# Side-chain changes in a minibinder against a restriction endonuclease

The target is a restriction endonuclease from Pseudomonadota.

Target sequence: MSFTSRIKKEMTEGIVRAILEDAQYRVIDSGIEKVLRELSCLTSAEYGALGYPDAMSHLPDFTVMNREQTTKQLVEVKYRTSWKKELLLEVEDQVKIFGEIVLVSVNAKAPDPNGHNLPARFLRCCRLKYDGGIYKVELNRQNKDKSTYQVWEPVKALNDGTWLWWAMRPLHEVFSQLKEDSNKDTLFHAVEALAGILEQ

Starting binder sequence: KTPEEHLEQDDRAHLKLLAIDARDAGSEEEFGRAREKAFGVYFRFYFFMSNLSYAEIREKFDALVEKMRELLRRQ

All structures and shifts in binding described here come from computation, not experiment.

## Contacts along both binder helices

Design 1 changes K to T at position 16 and S to E at position 50. In the starting binder, the first parent sequence, K16 lies against target L50, and S50 grazes target K72. The result is expected to be a weaker binder. It has no reliable modelled placement, and the effects of the two changes cannot be separated.

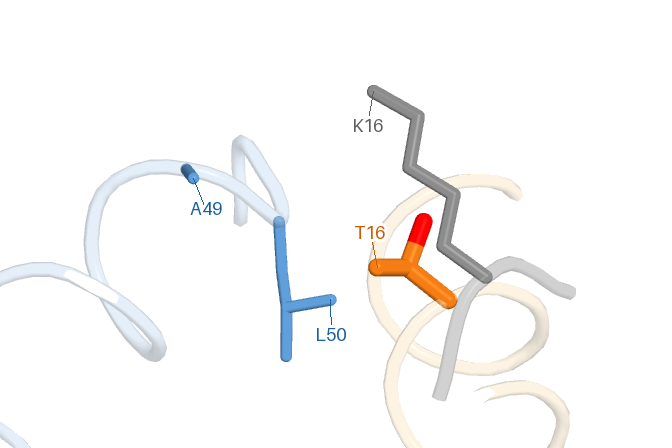
K to T at position 16, overlaid on the parent's pose near target A49 and L50, with the old side chain gray, the new one orange and target residues blue. Throughout, dashed lines are the polar contacts of just the one model drawn; the text counts only contacts that most of the models share.

Design 2 changes H to W at position 14, where the histidine rests against target Y52. A weaker binder is expected. The new contacts are uncertain, but the larger indole may not fit beside the tyrosine.

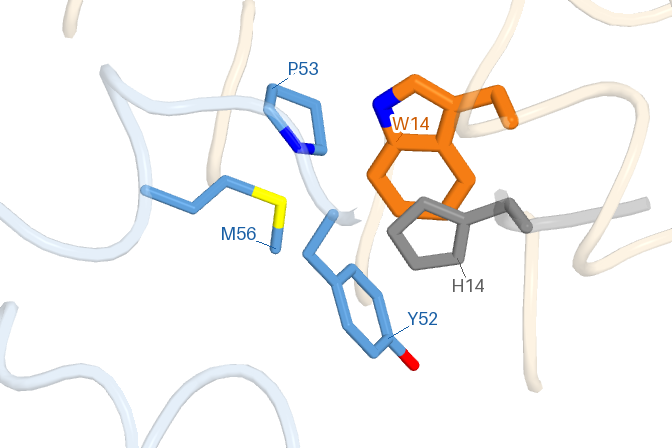
H to W at position 14, with target Y52, P53 and M56.

Design 3 changes F to Y at position 48, in helix 2. The phenylalanine sits among target S30, L59, P60, T63, L74 and F98. This variant is expected to bind more weakly. Its pose is unresolved, though an added hydroxyl could be hard to accommodate in this largely nonpolar pocket.

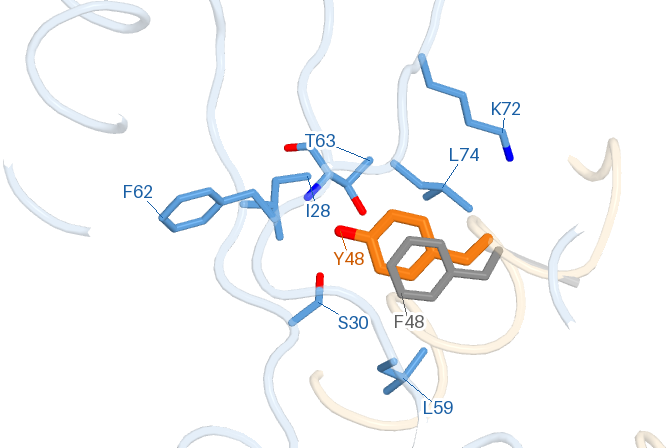
F to Y at position 48, overlaid on the parent's pose near target S30, L59, T63 and L74.

Design 4 changes H to M at position 6 and Q to N at position 9. Binder H6 touches target A55, while Q9 hydrogen-bonds to the backbone of target G51 and meets target Y52 and P53. The pair is expected to make a weaker binder. No dependable pose emerges. Asparagine may be too short for the hydrogen bond, but either change could be responsible.

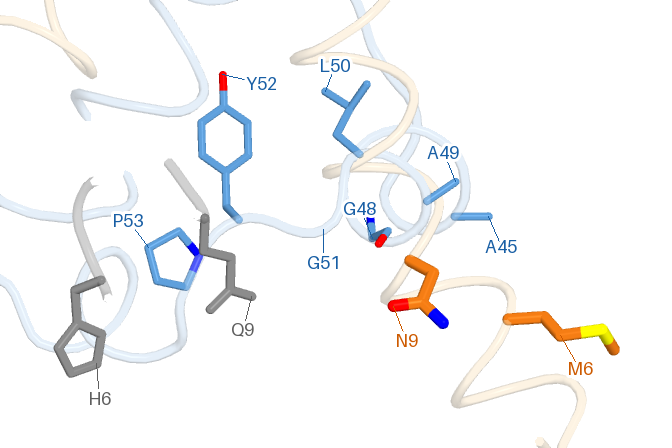
Q to N at position 9 and H to M at position 6, overlaid on the parent's pose near target G51, Y52 and P53.

Design 5 changes Q to V at position 9 and L to M at position 17, replacing the hydrogen-bond partner of target G51 and a leucine against target L50. The expectation is a weaker binder, with no trustworthy placement. Valine's side chain cannot hydrogen-bond, which may matter, although the methionine could also contribute.

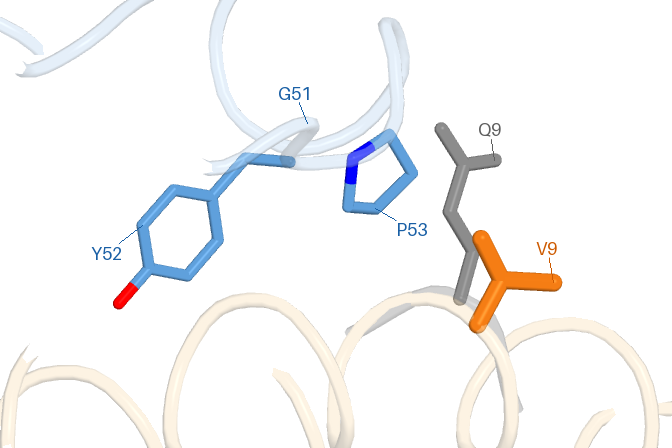
Q to V at position 9, overlaid on the parent's pose near target G51, Y52 and P53.

## The end of helix 2 and the target's strands

Design 6 changes F to A at position 48, removing the ring from the pocket around target L59, T63, L74 and F98. It is expected to be a much stronger binder and becomes the parent sequence. The alanine only brushes those residues and target K72, while binder F47 gains contact with target I28. The ring probably crowded the site, so that removing it lets the helix settle. A side chain can touch many neighbours and still fit poorly.

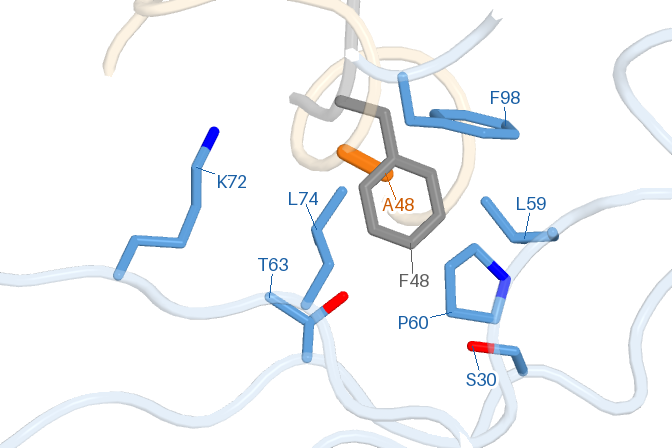
F to A at position 48, with target L59, T63, L74 and F98.

Design 7 changes D to R at position 24 and F to L at position 47. Binder D24 has no lasting contact, whereas F47 meets target I28, T63, M65 and K72. This design is expected to be a stronger binder, and both changes carry forward. Binder L47 retains target T63 and K72, including a backbone hydrogen bond to the latter, and R24 just reaches target L42 and E46. Target E38 gains a contact with binder V41 and a salt bridge with binder R44, though binder K37 and V41 lose other contacts. A positive charge near target E46 may help, as may less bulk at position 47, but neither is isolated.

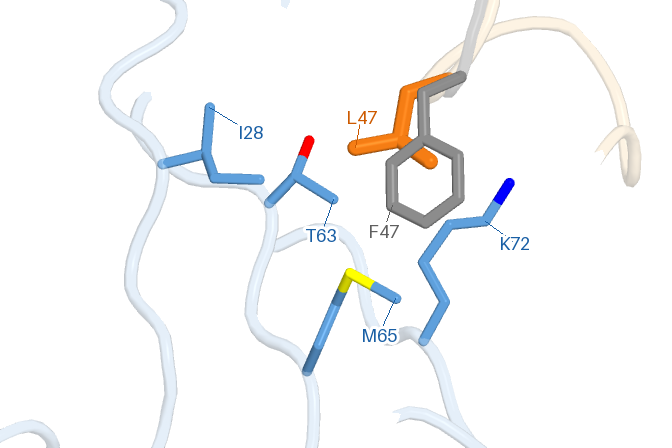
F to L at position 47, with target I28, T63, M65 and K72.

Design 8 changes L to Y at position 47, where leucine touches target T63 and K72. Binding is expected to weaken. Tyrosine keeps those contacts and the backbone hydrogen bond and adds target I28 and M65, so the contacts do not explain the decline.

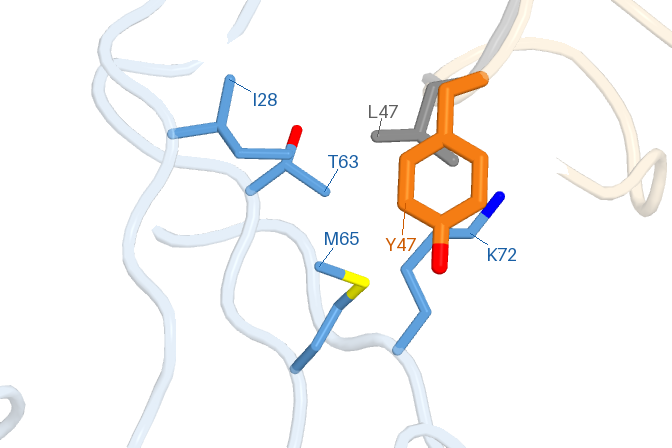
L to Y at position 47, with target I28, T63, M65 and K72.

## Helix 1 and the target's L50 to P53 stretch

Design 9 changes A to K at position 13, where alanine nestles against target L50 and Y52. A much weaker binder is expected. Lysine touches target L50 and G51 and hydrogen-bonds to the backbone of the former, but loses target Y52. Binder D10 and F45 also lose target P53, and binder V41 loses target E38. The long side chain likely wedges apart a close-fitting region.

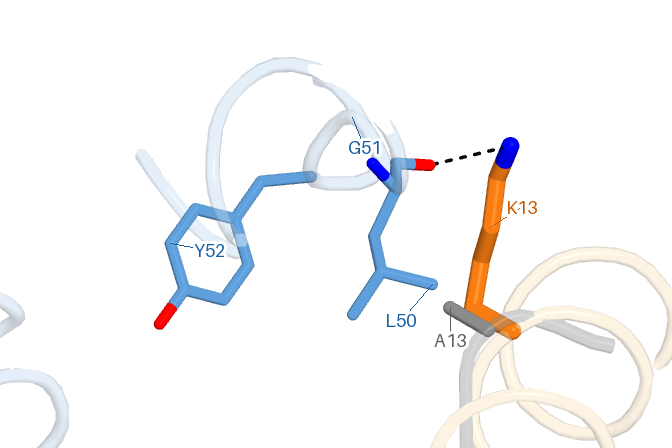
A to K at position 13, with target L50, G51 and Y52.

Design 10 changes Q to S at position 9 and N to Y at position 51. Binder Q9 bonds to target G51 and touches target P53, while N51, in a loop, skims target K72. Together the changes are expected to give a weaker binder. Tyrosine sits more firmly against target K72, but serine keeps only target P53, and the salt bridge from binder R44 to target E38 disappears. The missing polar bonds may explain the result, though neither change is tested alone.

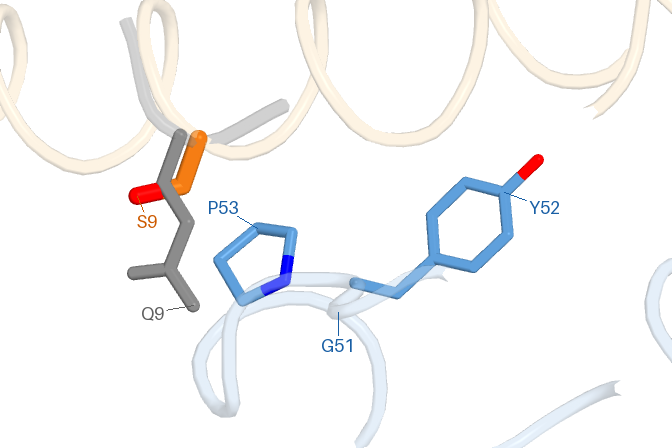
Q to S at position 9, with target G51, Y52 and P53.

Design 11 changes K to I at position 16, where lysine lies along target L50. It is expected to be a weaker binder than the parent sequence. Isoleucine still meets that leucine, but contacts shift elsewhere, with binder V41 and R44 both losing target E38. Like the earlier threonine, isoleucine branches near the backbone and may suit this helical site less well than flexible lysine.

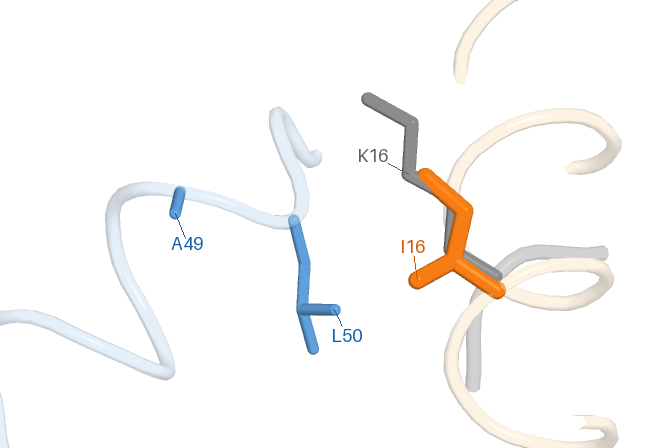
K to I at position 16, with target A49 and L50.

## Nonpolar surfaces around target L74 and M56

Design 12 changes A to I at position 48, where alanine now contacts target L74 and F98. The variant is expected to bind less strongly. Isoleucine adds target L59, but binder L47 loses its packing against target K72, and binder V41 and R44 lose target E38. As with the aromatic residues here, extra bulk seems to displace the helix.

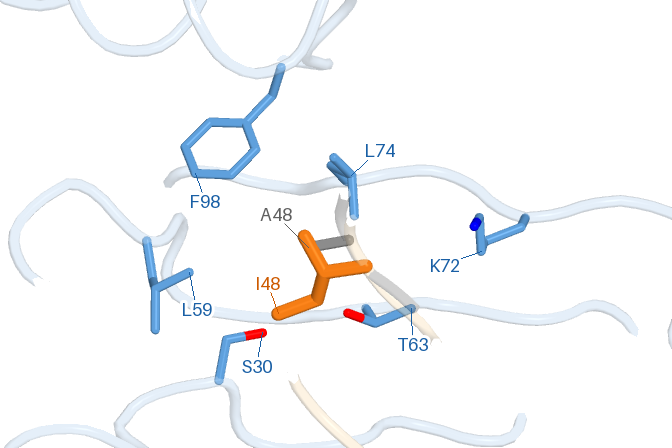
A to I at position 48, with target L59, K72, L74 and F98.

Design 13 changes D to F at position 10, where aspartate sits against target Y52 and P53. A stronger binder is expected, and this becomes the parent sequence. Phenylalanine keeps both contacts and reaches target M56. Binder L17, F43 and R44 gain target L42, I28 and K34, respectively, although the salt bridge to target E38 and the contact of binder A48 with target L74 are lost. An aromatic ring probably suits this nonpolar patch better than a carboxylate, which is costly to shield from water.

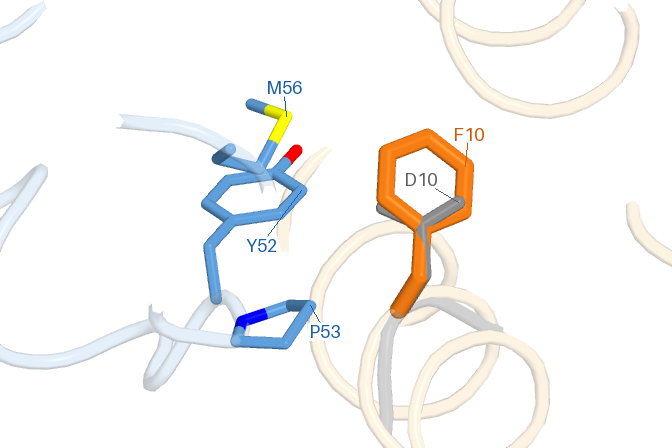
D to F at position 10, with target Y52, P53 and M56.

Design 14 changes F to M at position 10 and H to V at position 14. Binder F10 covers target Y52, P53 and M56, and H14 now hydrogen-bonds to target Y52. The combination is expected to be a weaker binder. Methionine keeps the ring's partners, but valine loses the bond and scarcely reaches the tyrosine. New hydrogen bonds from binder Q9 and K16 to the target backbone apparently do not compensate. Losing the histidine is a plausible cause, though losing the phenyl ring may also count.

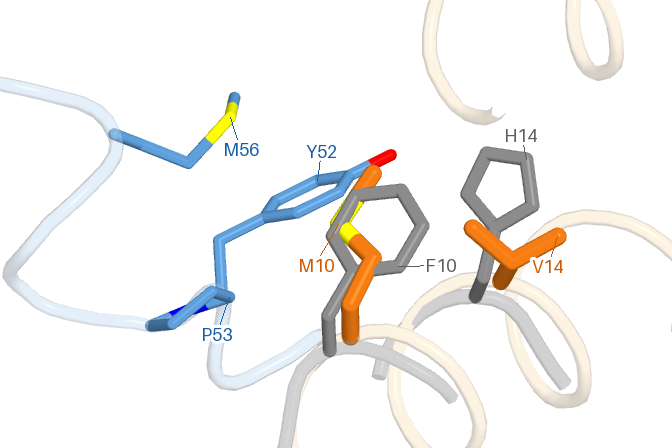
F to M at position 10 and H to V at position 14, with target Y52, P53 and M56.

## Around target A55, I97 and F98

Design 15 changes H to Y at position 6 and I to V at position 20. Binder H6 touches target A55, and I20 grazes target L42 and L50. Expected binding is about the same, so the parent sequence stays. Tyrosine adds target P53 and I97, while valine makes no steady contact and binder L17 loses target L42. Gains and losses may cancel, or both may be unimportant.

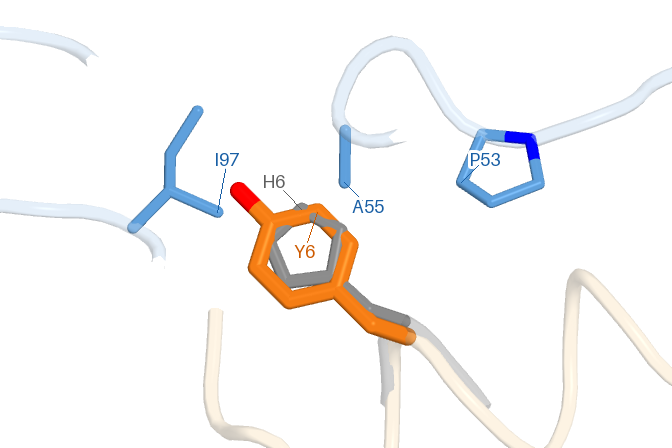
H to Y at position 6, with target P53, A55 and I97.

Design 16 changes M to Y at position 49, where methionine leans on target F98. This is expected to yield a weaker binder. Tyrosine adds target I97, but binder H6, F45 and A48 lose target A55, P53 and F98, respectively. The rigid ring may push its neighbours off the surface.

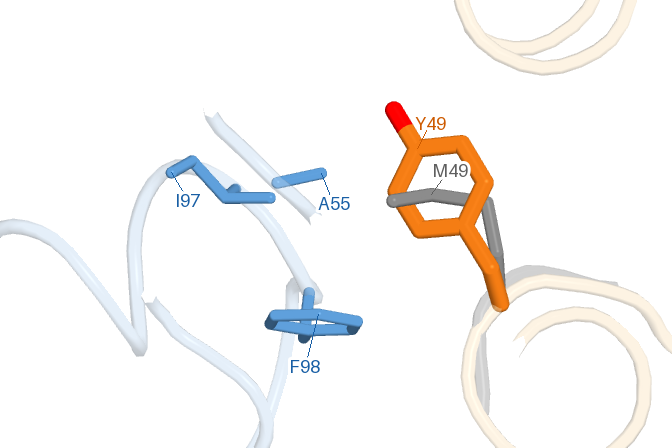
M to Y at position 49, with target A55, I97 and F98.

Design 17 changes H to Y at position 6 and N to D at position 51. The histidine meets target A55, and the asparagine lightly touches target K72. The design is expected to be a comparable binder and is not kept. Tyrosine again adds target P53 and I97, while aspartate stays at the fringe of target K72, perhaps too exposed for its charge to help.

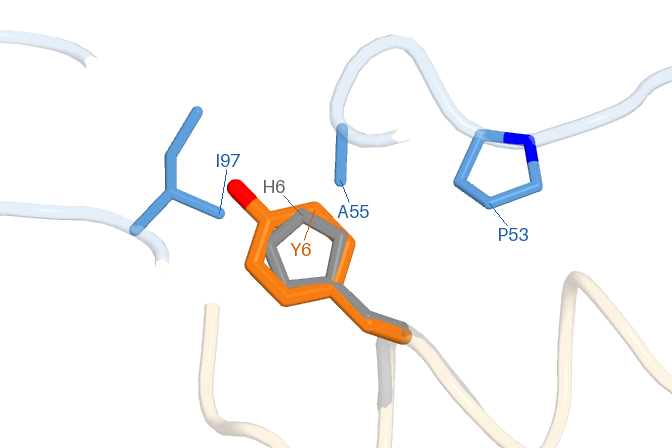
H to Y at position 6, beside target P53, A55 and I97.

Design 18 changes H to R at position 6, next to target A55. Binding is expected to be essentially unchanged, and the parent sequence is retained. Arginine contacts target I97 instead, and contacts shift around binder L17 and R24. Position 6 appears tolerant of different side chains.

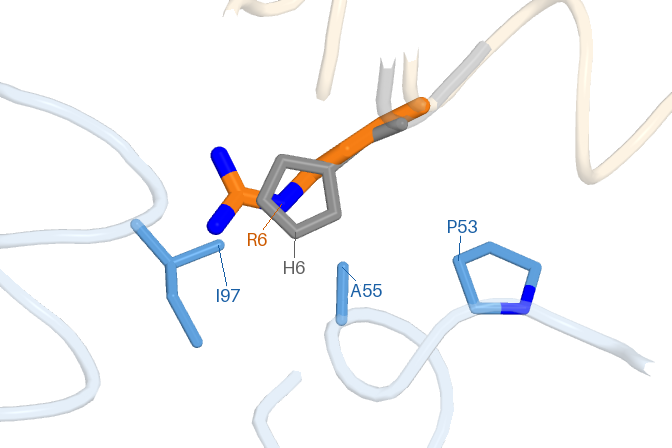
H to R at position 6, with target P53, A55 and I97.

## What the target wants from a binder

Design 13 is the best overall and is expected to be a much stronger binder than the start. It carries D to F at position 10, D to R at position 24, F to L at position 47 and F to A at position 48.

Final sequence: KTPEEHLEQFDRAHLKLLAIDARRAGSEEEFGRAREKAFGVYFRFYLAMSNLSYAEIREKFDALVEKMRELLRRQ

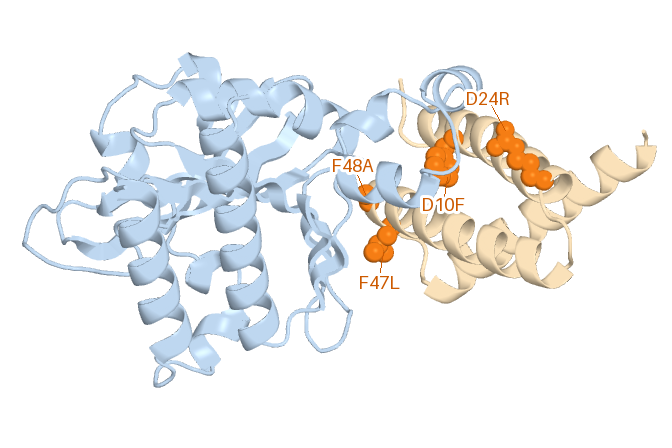
The final complex, with the target pale blue, the binder pale orange and side chains that differ from the start as orange spheres.

On binder helix 1, the predictions favor phenylalanine at position 10, over target Y52, P53 and M56, and a small alanine at position 13. They favor keeping binder H14 against target Y52 and binder K16 against target L50. Binder Q9, bonded to the backbone of target G51, and R24, which forms a salt bridge with target E46 in the final model, also look useful, though neither is changed alone.

On helix 2, the predictions favor modest size: alanine at position 48 above all, leucine over tyrosine at position 47, and methionine over tyrosine at position 49. Binder V41, F43 and F45 supply further nonpolar contacts but are untested.

The predictions argue against bulk at binder positions 13 and 48, tryptophan at position 14, isoleucine at position 16 and aspartate at position 10. Extra contacts at position 6 bring no predicted gain.